# Reading a nanobody interface with a DUF3303 protein

The starting design is a 120-residue nanobody that sits against the strands and neighbouring loops of a DUF3303 domain-containing protein from Cytophagales, using all three CDR loops and part of its framework.

Target sequence: MDLHTFKQLHQTEQGIRLAQAGHHLADRAEHGCRLQLFAFGDFYAEVWRLVGEERVLFINPFQNPAQLQPWLEAVQLPGEWA

Starting nanobody: EVQLVESGGGLVQPGGSLTLSCAASGSISSIRLLAWYRQAPGKKRELVAGIVNGEEIFYMDSVKGRFTISRDNAKNSVYLQMNSLRAEDTAVYYCAALETDDDSDLTFYWGQGTLVTVSS

The two are predicted to dock like this:
């Protein structure tokens, strides 16, 4: 499934597809949210959640490598992040 | 190029109420999150409440039951009704918007902030 097709899915279906075939790569915190990065096919997906909740706020699928920068920086390592 | 302007801050006694407003300019059709944050002196900025995809509302536990977020789409505005205010609610309150462009790039926009002081 390519990025365009994935973007057309309802958010509930996006979550199901990531749970079935996505590869969890990392976690980080941003602006009071917990983010999970998945690899899925030839693109990535960020899952945004409230800290301490299972509820998904939204899913941001992307291919632009500039969006990987926060995941690659030392700032995403363990520390004082909310 | 979303611009956000907060208003409604002021001095209020404990137990009092205050309504904050945030007027957005520019297109908000691609906004994934409209939220209020706050920053108390010497502390990190923290999330307070938000509206996801223009539909789903959430509150952080520290304000649940006391604060109410709402939106007026015709006025392109978001509001924070704050009731039962406590000294620990003293902070600069910021309106924030998270925009996703056509390529799924994310941009956070921040207002300049409005000060809320809760003191006896």
């Amino acid at each position: 499934m390519d990025l365009h097709t994935f973007k057309q899915l309802h958010q509930t279906e996006q979550g199901i597809r990531l749970a079935q075939a996505g590869h969890h790569l990392a976690d980080r915190a941003e602006h009071g949210c917990r983010l999970q990065l998945f690899a899925f096919g030839d693109f990535y997906a960020e899952v945004w959640r409230l800290v301490g909740e299972e509820r998904v706020l939204f899913i941001n699928p992307f291919q632009n490598p500039a969006q990987l920068q926060p995941w690659l920086e030392a700032v995403q390592l363990p520390g004082e992040w909310a | 190029e979303v611009q956000l302007v907060e208003s409604g801050g002021g001095l209020v006694q404990p137990g009092g109420s205050l309504t904050l407003s945030c007027a957005a300019s520019g297109s908000i059709s691609s906004i994934r999150l409209l939220a209020w944050y706050r920053q108390a002196p010497g502390k990190k900025r923290e999330l307070v409440a938000g509206i996801v995809n223009g539909e789903e509302i959430f509150y952080m536990d520290s304000v649940k039951g006391r604060f109410t977020i709402s939106r007026d789409n015709a006025k392109n505005s978001v509001y924070l009704q704050m009731n039962s205010l406590r000294a620990e609610d003293t902070a600069v309150y910021y309106c924030a918007a998270l925009e996703t462009d056509d390529d799924s790039d994310l941009t956070f926009y921040w207002g300049q902030g409005t000060l809320v002081t809760v003191s006896s």

Residues are numbered sequentially along each chain, without an antibody numbering scheme. Arg32 in CDR1 rests on target Phe58 and hydrogen-bonds to the backbone of target Ile59. The nanobody's Val52, Phe58 and Met60 cover a hydrophobic patch formed by target Leu50, Leu57 and Phe58 (each chain has a Phe58). In CDR3, Leu98, Leu106 and Phe108 gather around target Trp48, while Ser104 and Asp105 lie along the target's stretch from Asn60 to Gln67. Framework residues Tyr37 and Trp110 meet target His31.

All structures and changes in binding described here come from computation, not experiment. Each variant is made from and compared with the baseline, the best design so far, and its mutations carry forward only if predicted binding improves.

## CDR1, CDR2 and the target's strands

Q: What happens with glycine in place of the nanobody's Arg32 and serine in place of Leu106?

A: The pair is predicted to impair binding severely. Arg32 contacts target Phe58 and Ile59, and Leu106 covers target Trp48 and Asn60, so shrinking both plausibly removes two supports at once. The variant cannot be placed reliably, leaving its own contacts unknown.

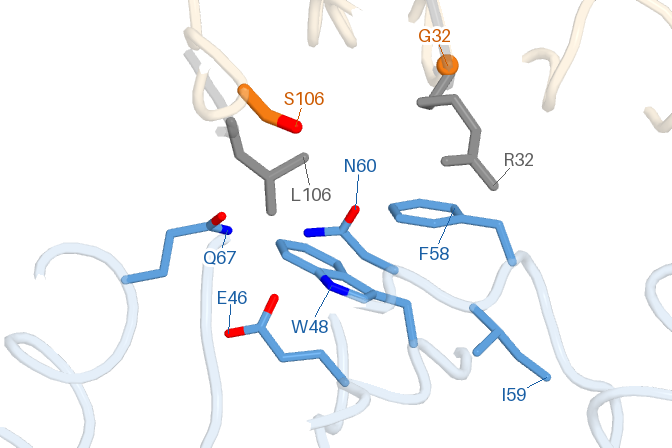
Glycine in place of Arg32 and serine in place of Leu106 are overlaid on the earlier pose, with old side chains gray, new ones orange, and target residues including Trp48, Phe58 and Asn60 blue. Throughout, dashed lines are the polar contacts of just the one model drawn; some don't hold up in repeat predictions, and the text doesn't count them.

Q: How does CDR2 respond to phenylalanine in place of Val52 and aspartate in place of Phe58?

A: Predicted binding is greatly impaired, and no trustworthy pose emerges. The original residues cover target Leu50, Leu57 and Phe58. A larger ring might crowd this patch, and a charge is costly to bury among leucines, but the two effects cannot be separated.

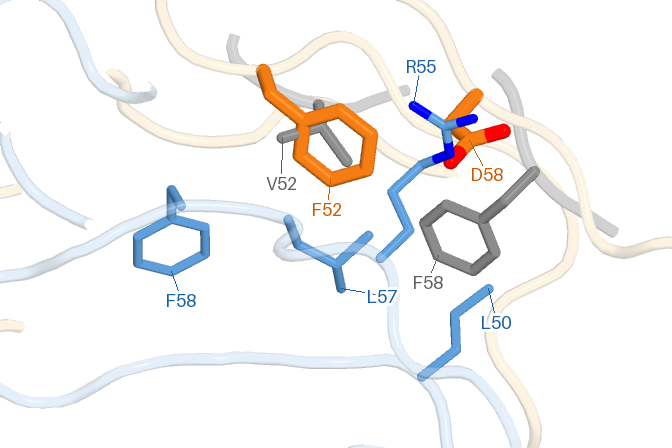
Phenylalanine in place of Val52 and aspartate in place of nanobody Phe58 appear with target Leu50, Leu57 and Phe58.

Q: What does glutamine in place of Arg32 do in CDR1?

A: It is predicted to leave binding about the same. Glutamine still lies against target Phe58 but lacks the hydrogen bond to target Ile59, suggesting that this bond is dispensable here.

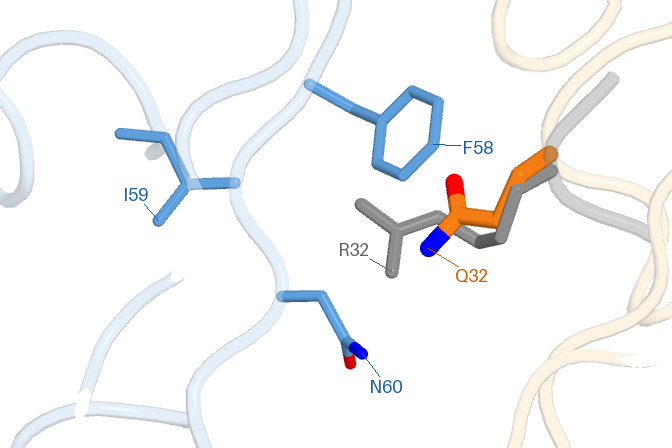
Glutamine in place of Arg32 is shown with target Phe58, Ile59 and Asn60.

Q: What about threonine in place of Arg32, together with tyrosine in place of Leu98 in CDR3?

A: Predicted binding hardly changes. Thr32 keeps contact with target Phe58 without the Ile59 bond, and Tyr98 meets target Trp48 and Phe58 as leucine does. The pose shifts: nanobody Ser104 loses its hydrogen bonds, while Thr100, Asp101 and Asp102 engage target Asn60, Gln67 and Gln63, respectively, perhaps in compensation.

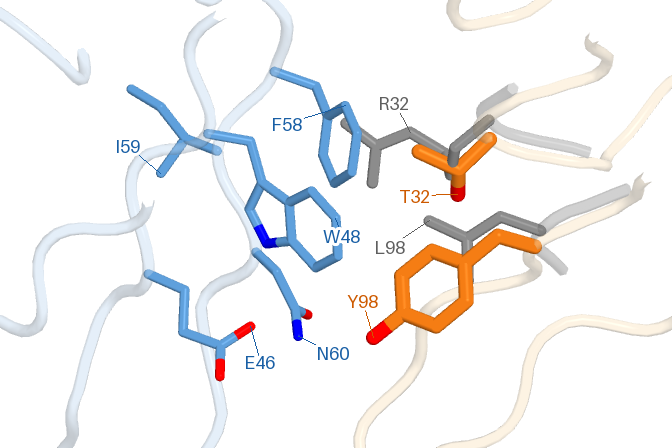
Threonine in place of Arg32 and tyrosine in place of Leu98 appear with target Trp48, Phe58 and Asn60.

Q: How does the nanobody fare with serine in place of Arg32?

A: This mutation is predicted to impair binding. Serine touches target Phe58 but makes no bond to Ile59, and nanobody Asp105 leaves target Gln67. Since glutamine gives up the same bond without penalty, serine's smaller packing surface may matter more.

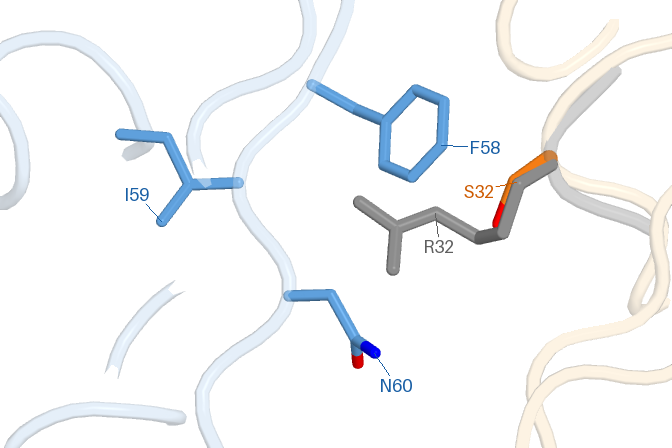
Serine in place of Arg32 is drawn with target Phe58, Ile59 and Asn60.

Q: What follows from proline in place of both Arg32 in CDR1 and Asn53 in CDR2?

A: A large impairment of binding is predicted, with no dependable pose. Arg32 engages target Phe58 and Ile59, whereas Asn53 only grazes target Gln11 and Phe58. Proline restricts the backbone and removes its amide hydrogen, so either loop could be distorted.

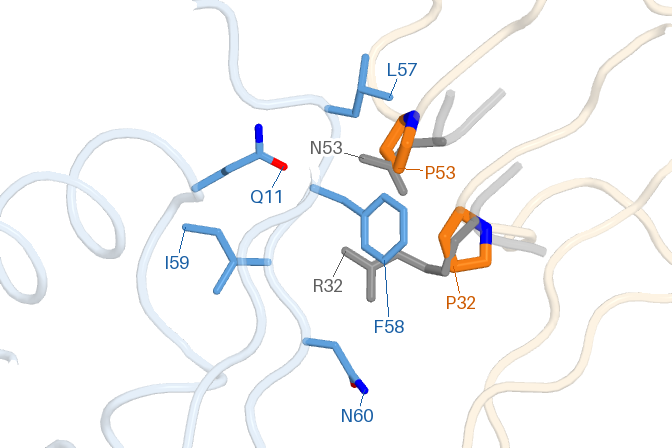
Prolines in place of Arg32 and Asn53 appear with target Gln11, Phe58 and Ile59.

Q: Suppose serine in place of Arg32 comes with serine in place of Asp102 in CDR3. What then?

A: The variant is predicted to impair binding, and its placement is uncertain. In the baseline, Asp102 merely brushes target Lys7. Ser32 is unfavorable alone, so losing arginine's fit against target Phe58 could be explanation enough.

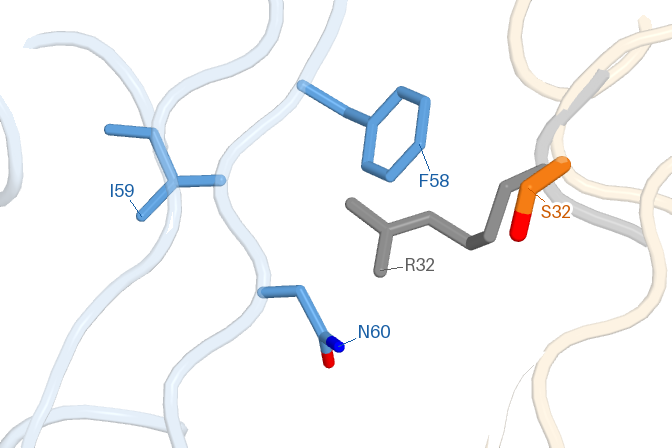
Serine in place of Arg32 is shown in this variant with target Phe58, Ile59 and Asn60.

Q: What is the effect of methionine in place of the nanobody's Phe58?

A: Binding is predicted to be impaired. Methionine keeps target Leu57 but exchanges target Leu50 for Arg55, while nanobody Leu47 picks up Leu50. A flat, rigid ring probably covers the two target leucines better than a flexible chain.

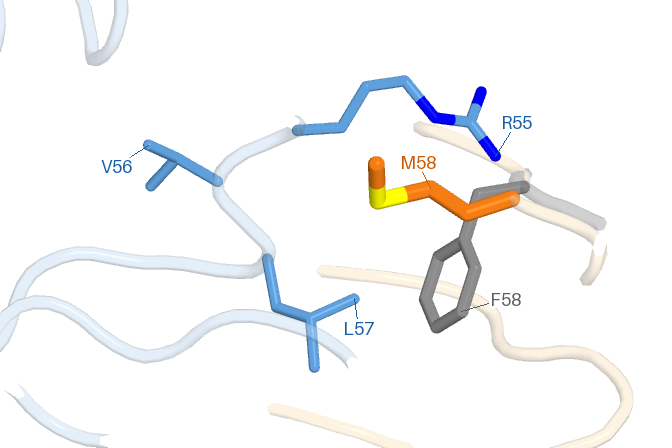
Methionine in place of nanobody Phe58 appears with target Arg55, Val56 and Leu57, with the old binder overlaid on the new pose.

Q: What does proline in place of Arg32 do by itself?

A: It is predicted to impair binding, though less than the double proline variant. Pro32 retains contact with target Phe58 and loses the Ile59 bond. Glutamine has the same contact pattern, so backbone restriction or shorter reach is a likelier cause.

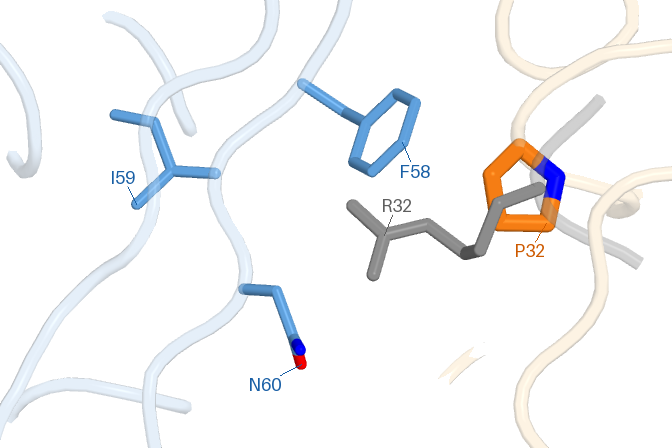
Proline in place of Arg32 is drawn with target Phe58, Ile59 and Asn60.

## CDR3 between target Trp48 and Gln67

Q: How does CDR3 respond to asparagine in place of Leu106?

A: Predicted binding holds steady, so the starting design remains the baseline. Packing against target Trp48 and Asn60 gives way to hydrogen bonds with target Glu46 and Asn60. Nanobody Ser104 and Asp105 lose contacts while Thr100 and Asp101 gain them, and Asp102 forms a salt bridge with target Lys7. The exchange appears roughly even.

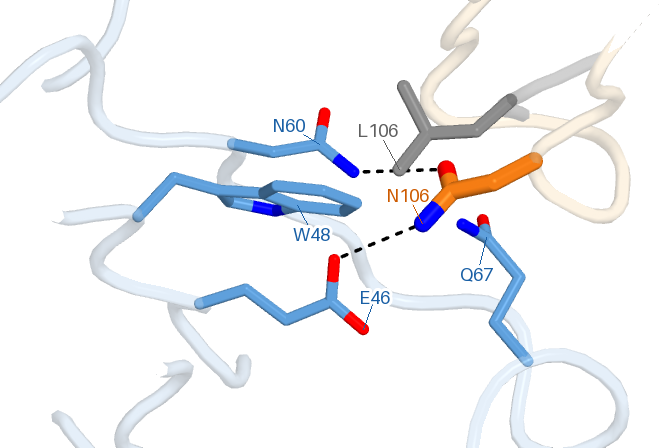
Asparagine in place of Leu106 appears with target Glu46, Trp48 and Asn60.

Q: What happens with glycine in place of the nanobody's Ser104 and isoleucine in place of Asp105?

A: Together they are predicted to improve binding, and both enter the baseline. Gly104 keeps only the backbone bond to target Asn60, giving up serine's contacts with Pro61, Phe62 and Gln67. Ile105 rests on target Ala66 as well as Gln67. Elsewhere, nanobody Leu106 settles against target Gln67, and Asn53 bonds to target Gln11. Replacing a charge with nonpolar packing may help, as may glycine's flexibility, but neither is tested alone.

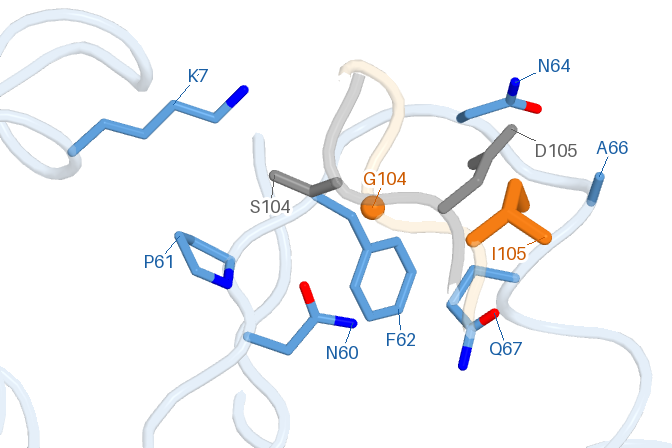
Glycine in place of Ser104 and isoleucine in place of Asp105 appear with target Asn60, Ala66 and Gln67.

Q: What comes of valine in place of Leu98 in CDR3?

A: Little change in binding is predicted. The shorter valine loses target Trp48 and scarcely reaches target Phe58. Nanobody Leu106 moves its packing from target Gln67 to that phenylalanine, possibly filling the gap.

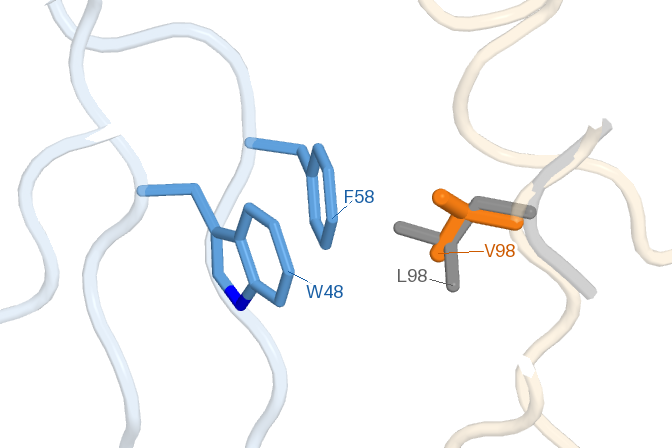
Valine in place of Leu98 is shown with target Trp48 and Phe58.

Q: How does the nanobody fare with tyrosine in place of Arg32 and glutamine in place of Ile105?

A: Predicted binding stays level. Tyr32 keeps target Phe58 and trades the Ile59 bond for packing and a hydrogen bond at target Asn60. Gln105 retains target Gln67 but loses Ala66, and nanobody Leu106 stops packing against Gln67. A gain at one site could be masking a loss at the other.

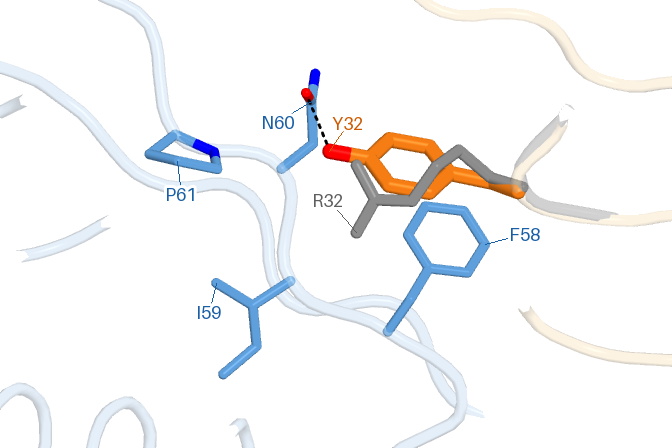
Tyrosine in place of Arg32 is drawn with target Phe58, Ile59 and Asn60.

## CDR3 and CDR1, from target His31 to Asn64

Q: What follows from tyrosine in place of both Leu106 and Phe108 in CDR3?

A: The pair is predicted to impair binding. Tyr106 keeps target Trp48 and reaches Glu46, but loses leucine's packing and backbone bond with target Gln67. Tyr108 keeps target His31 but leaves Trp48 for Glu30. Nanobody Ile105 and Asn53 also lose target Ala66 and Gln11, respectively. The two larger, more polar side chains may unsettle the loop.

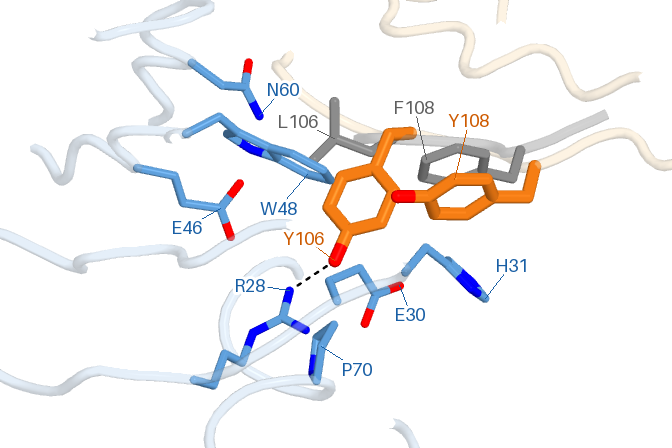
Tyrosines in place of Leu106 and Phe108 appear with target Glu30, His31, Glu46 and Trp48.

Q: What about leucine in place of the nanobody's Arg32 and lysine in place of Asp103?

A: Impaired binding is predicted. Leu32 keeps target Phe58 without the Ile59 bond, while Lys103 gives up aspartate's contact with target Asn64 and only skims Phe62 and Gln67. Nanobody Asn53 loses its bond, Leu106 loses some packing, and Asp61 approaches the like-charged target Glu53. Lost contacts and repulsion may both contribute, but neither mutation can be singled out.

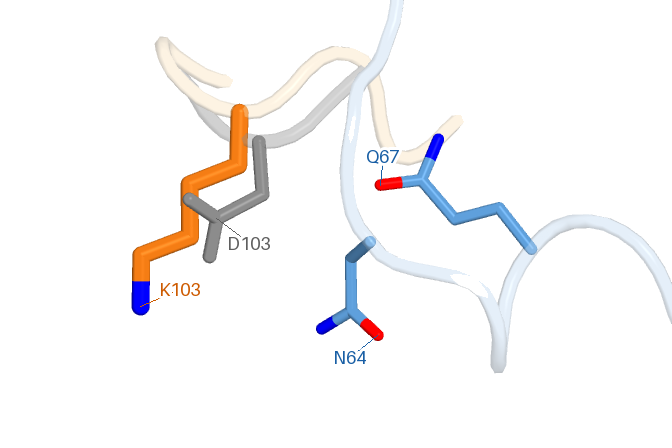
Lysine in place of Asp103 is shown with target Asn64 and Gln67.

Q: What does tryptophan in place of Phe108 do in CDR3?

A: It is predicted to improve binding and joins the baseline. Tryptophan preserves the packing against target His31 and Trp48 and adds a hydrogen bond to target Glu30. Its indole offers both a broad aromatic face and an NH donor, apparently outweighing the loss of nanobody Asn53's bond to target Gln11.

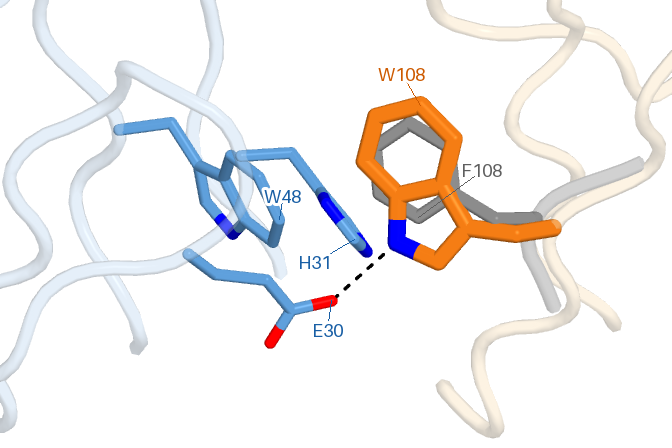
Tryptophan in place of Phe108 appears with target Glu30, His31 and Trp48.

Q: What is the effect of isoleucine in place of Arg32 in CDR1 and arginine in place of Thr100 in CDR3?

A: Predicted binding improves, and both mutations carry forward. Ile32 maintains the packing against target Phe58. Whereas Thr100 only grazes target Asn60, the longer Arg100 takes over the hydrogen bond to the target's Ile59 backbone. Nanobody Ile105 also gains target Asn64, and Leu106 gains Asn60. Dividing Arg32's two roles between two residues may give a closer fit, though their separate contributions are unknown.

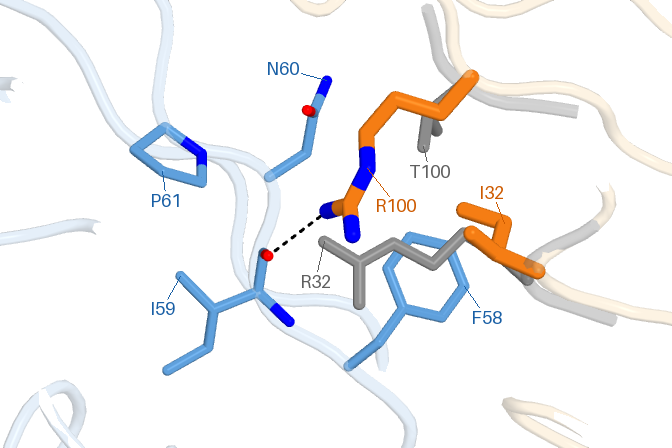
Isoleucine in place of Arg32 and arginine in place of Thr100 appear with target Phe58, Ile59 and Asn60.

Q: How does CDR3 respond to tyrosine in place of Trp108?

A: This single mutation is predicted to impair binding sharply. Tyrosine keeps target His31 but loses both the Glu30 bond and the Trp48 packing, and nanobody Ile105 leaves target Asn64. Although tyrosine is also an aromatic donor, its shape seems unable to satisfy these partners together.

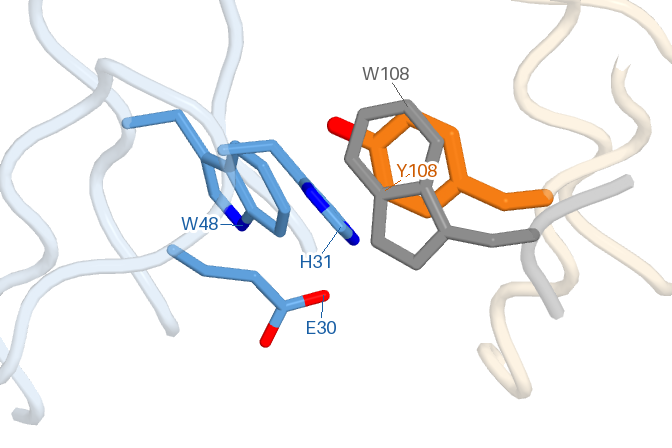
Tyrosine in place of Trp108 is drawn with target Glu30, His31 and Trp48.

Q: What happens with threonine in place of the nanobody's Ile105 and phenylalanine in place of Trp108?

A: The combination is predicted to impair binding. The smaller Thr105 loses target Asn64 and Ala66 and hardly reaches Gln67. Phe108 keeps target His31 and Trp48 but has no donor for Glu30. Nanobody Leu106 also loses its backbone bond to target Gln67, and Asp61 nears target Glu53. Both mutations plausibly share the cost.

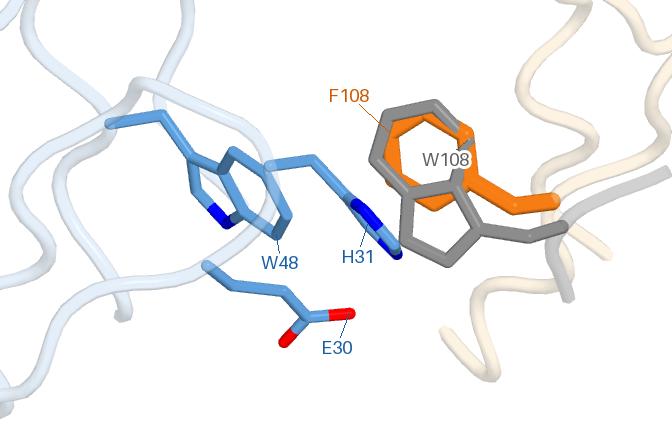
Phenylalanine in place of Trp108 is shown with target Glu30, His31 and Trp48.

## The whole interface

The best design overall carries Ile32, Arg100, Gly104, Ile105 and Trp108. Its interface is modelled with confidence, and it is predicted to bind far better than the starting design.

Final nanobody: EVQLVESGGGLVQPGGSLTLSCAASGSISSIILLAWYRQAPGKKRELVAGIVNGEEIFYMDSVKGRFTISRDNAKNSVYLQMNSLRAEDTAVYYCAALERDDDGILTWYWGQGTLVTVSS

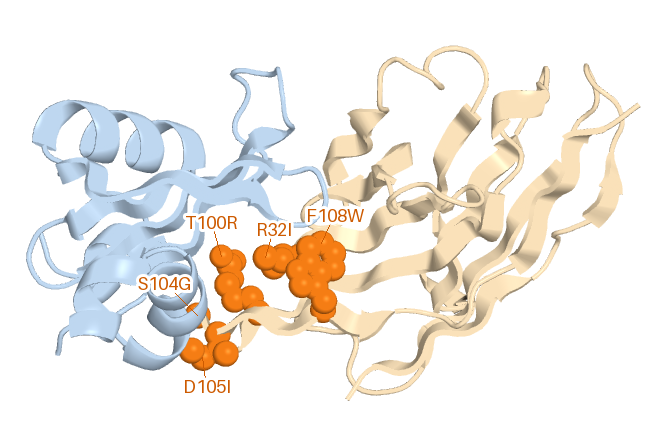
The final complex shows the target in pale blue and the nanobody in pale orange, with side chains that differ from the start as orange spheres.

The predictions favor a binder that covers this target's exposed hydrophobic residues and places hydrogen bonds around them. The clearest preference is tryptophan at nanobody position 108, spanning target His31 and Trp48 while bonding to Glu30. Isoleucine at 105, paired with glycine at 104, suits target Asn64, Ala66 and Gln67. Isoleucine at 32, paired with arginine at 100, covers target Phe58 and satisfies the Ile59 backbone.

The predictions also favor keeping the nanobody's nonpolar Val52 and aromatic Phe58 over the target's leucine patch, Leu106 against target Trp48, and Asp103 beside target Asn64. Framework Tyr37, Met60 and Trp110 make contacts too, but their preferences are untested. Valine at 98 and asparagine at 106 are tolerated, apparently because other contacts compensate.

The single mutations to avoid in the nanobody are tyrosine at 108, methionine at 58, and serine or proline at 32. Paired variants also caution against shrinking 32 and 106 together, combining bulk at 52 with a charge at 58, and putting prolines at both 32 and 53.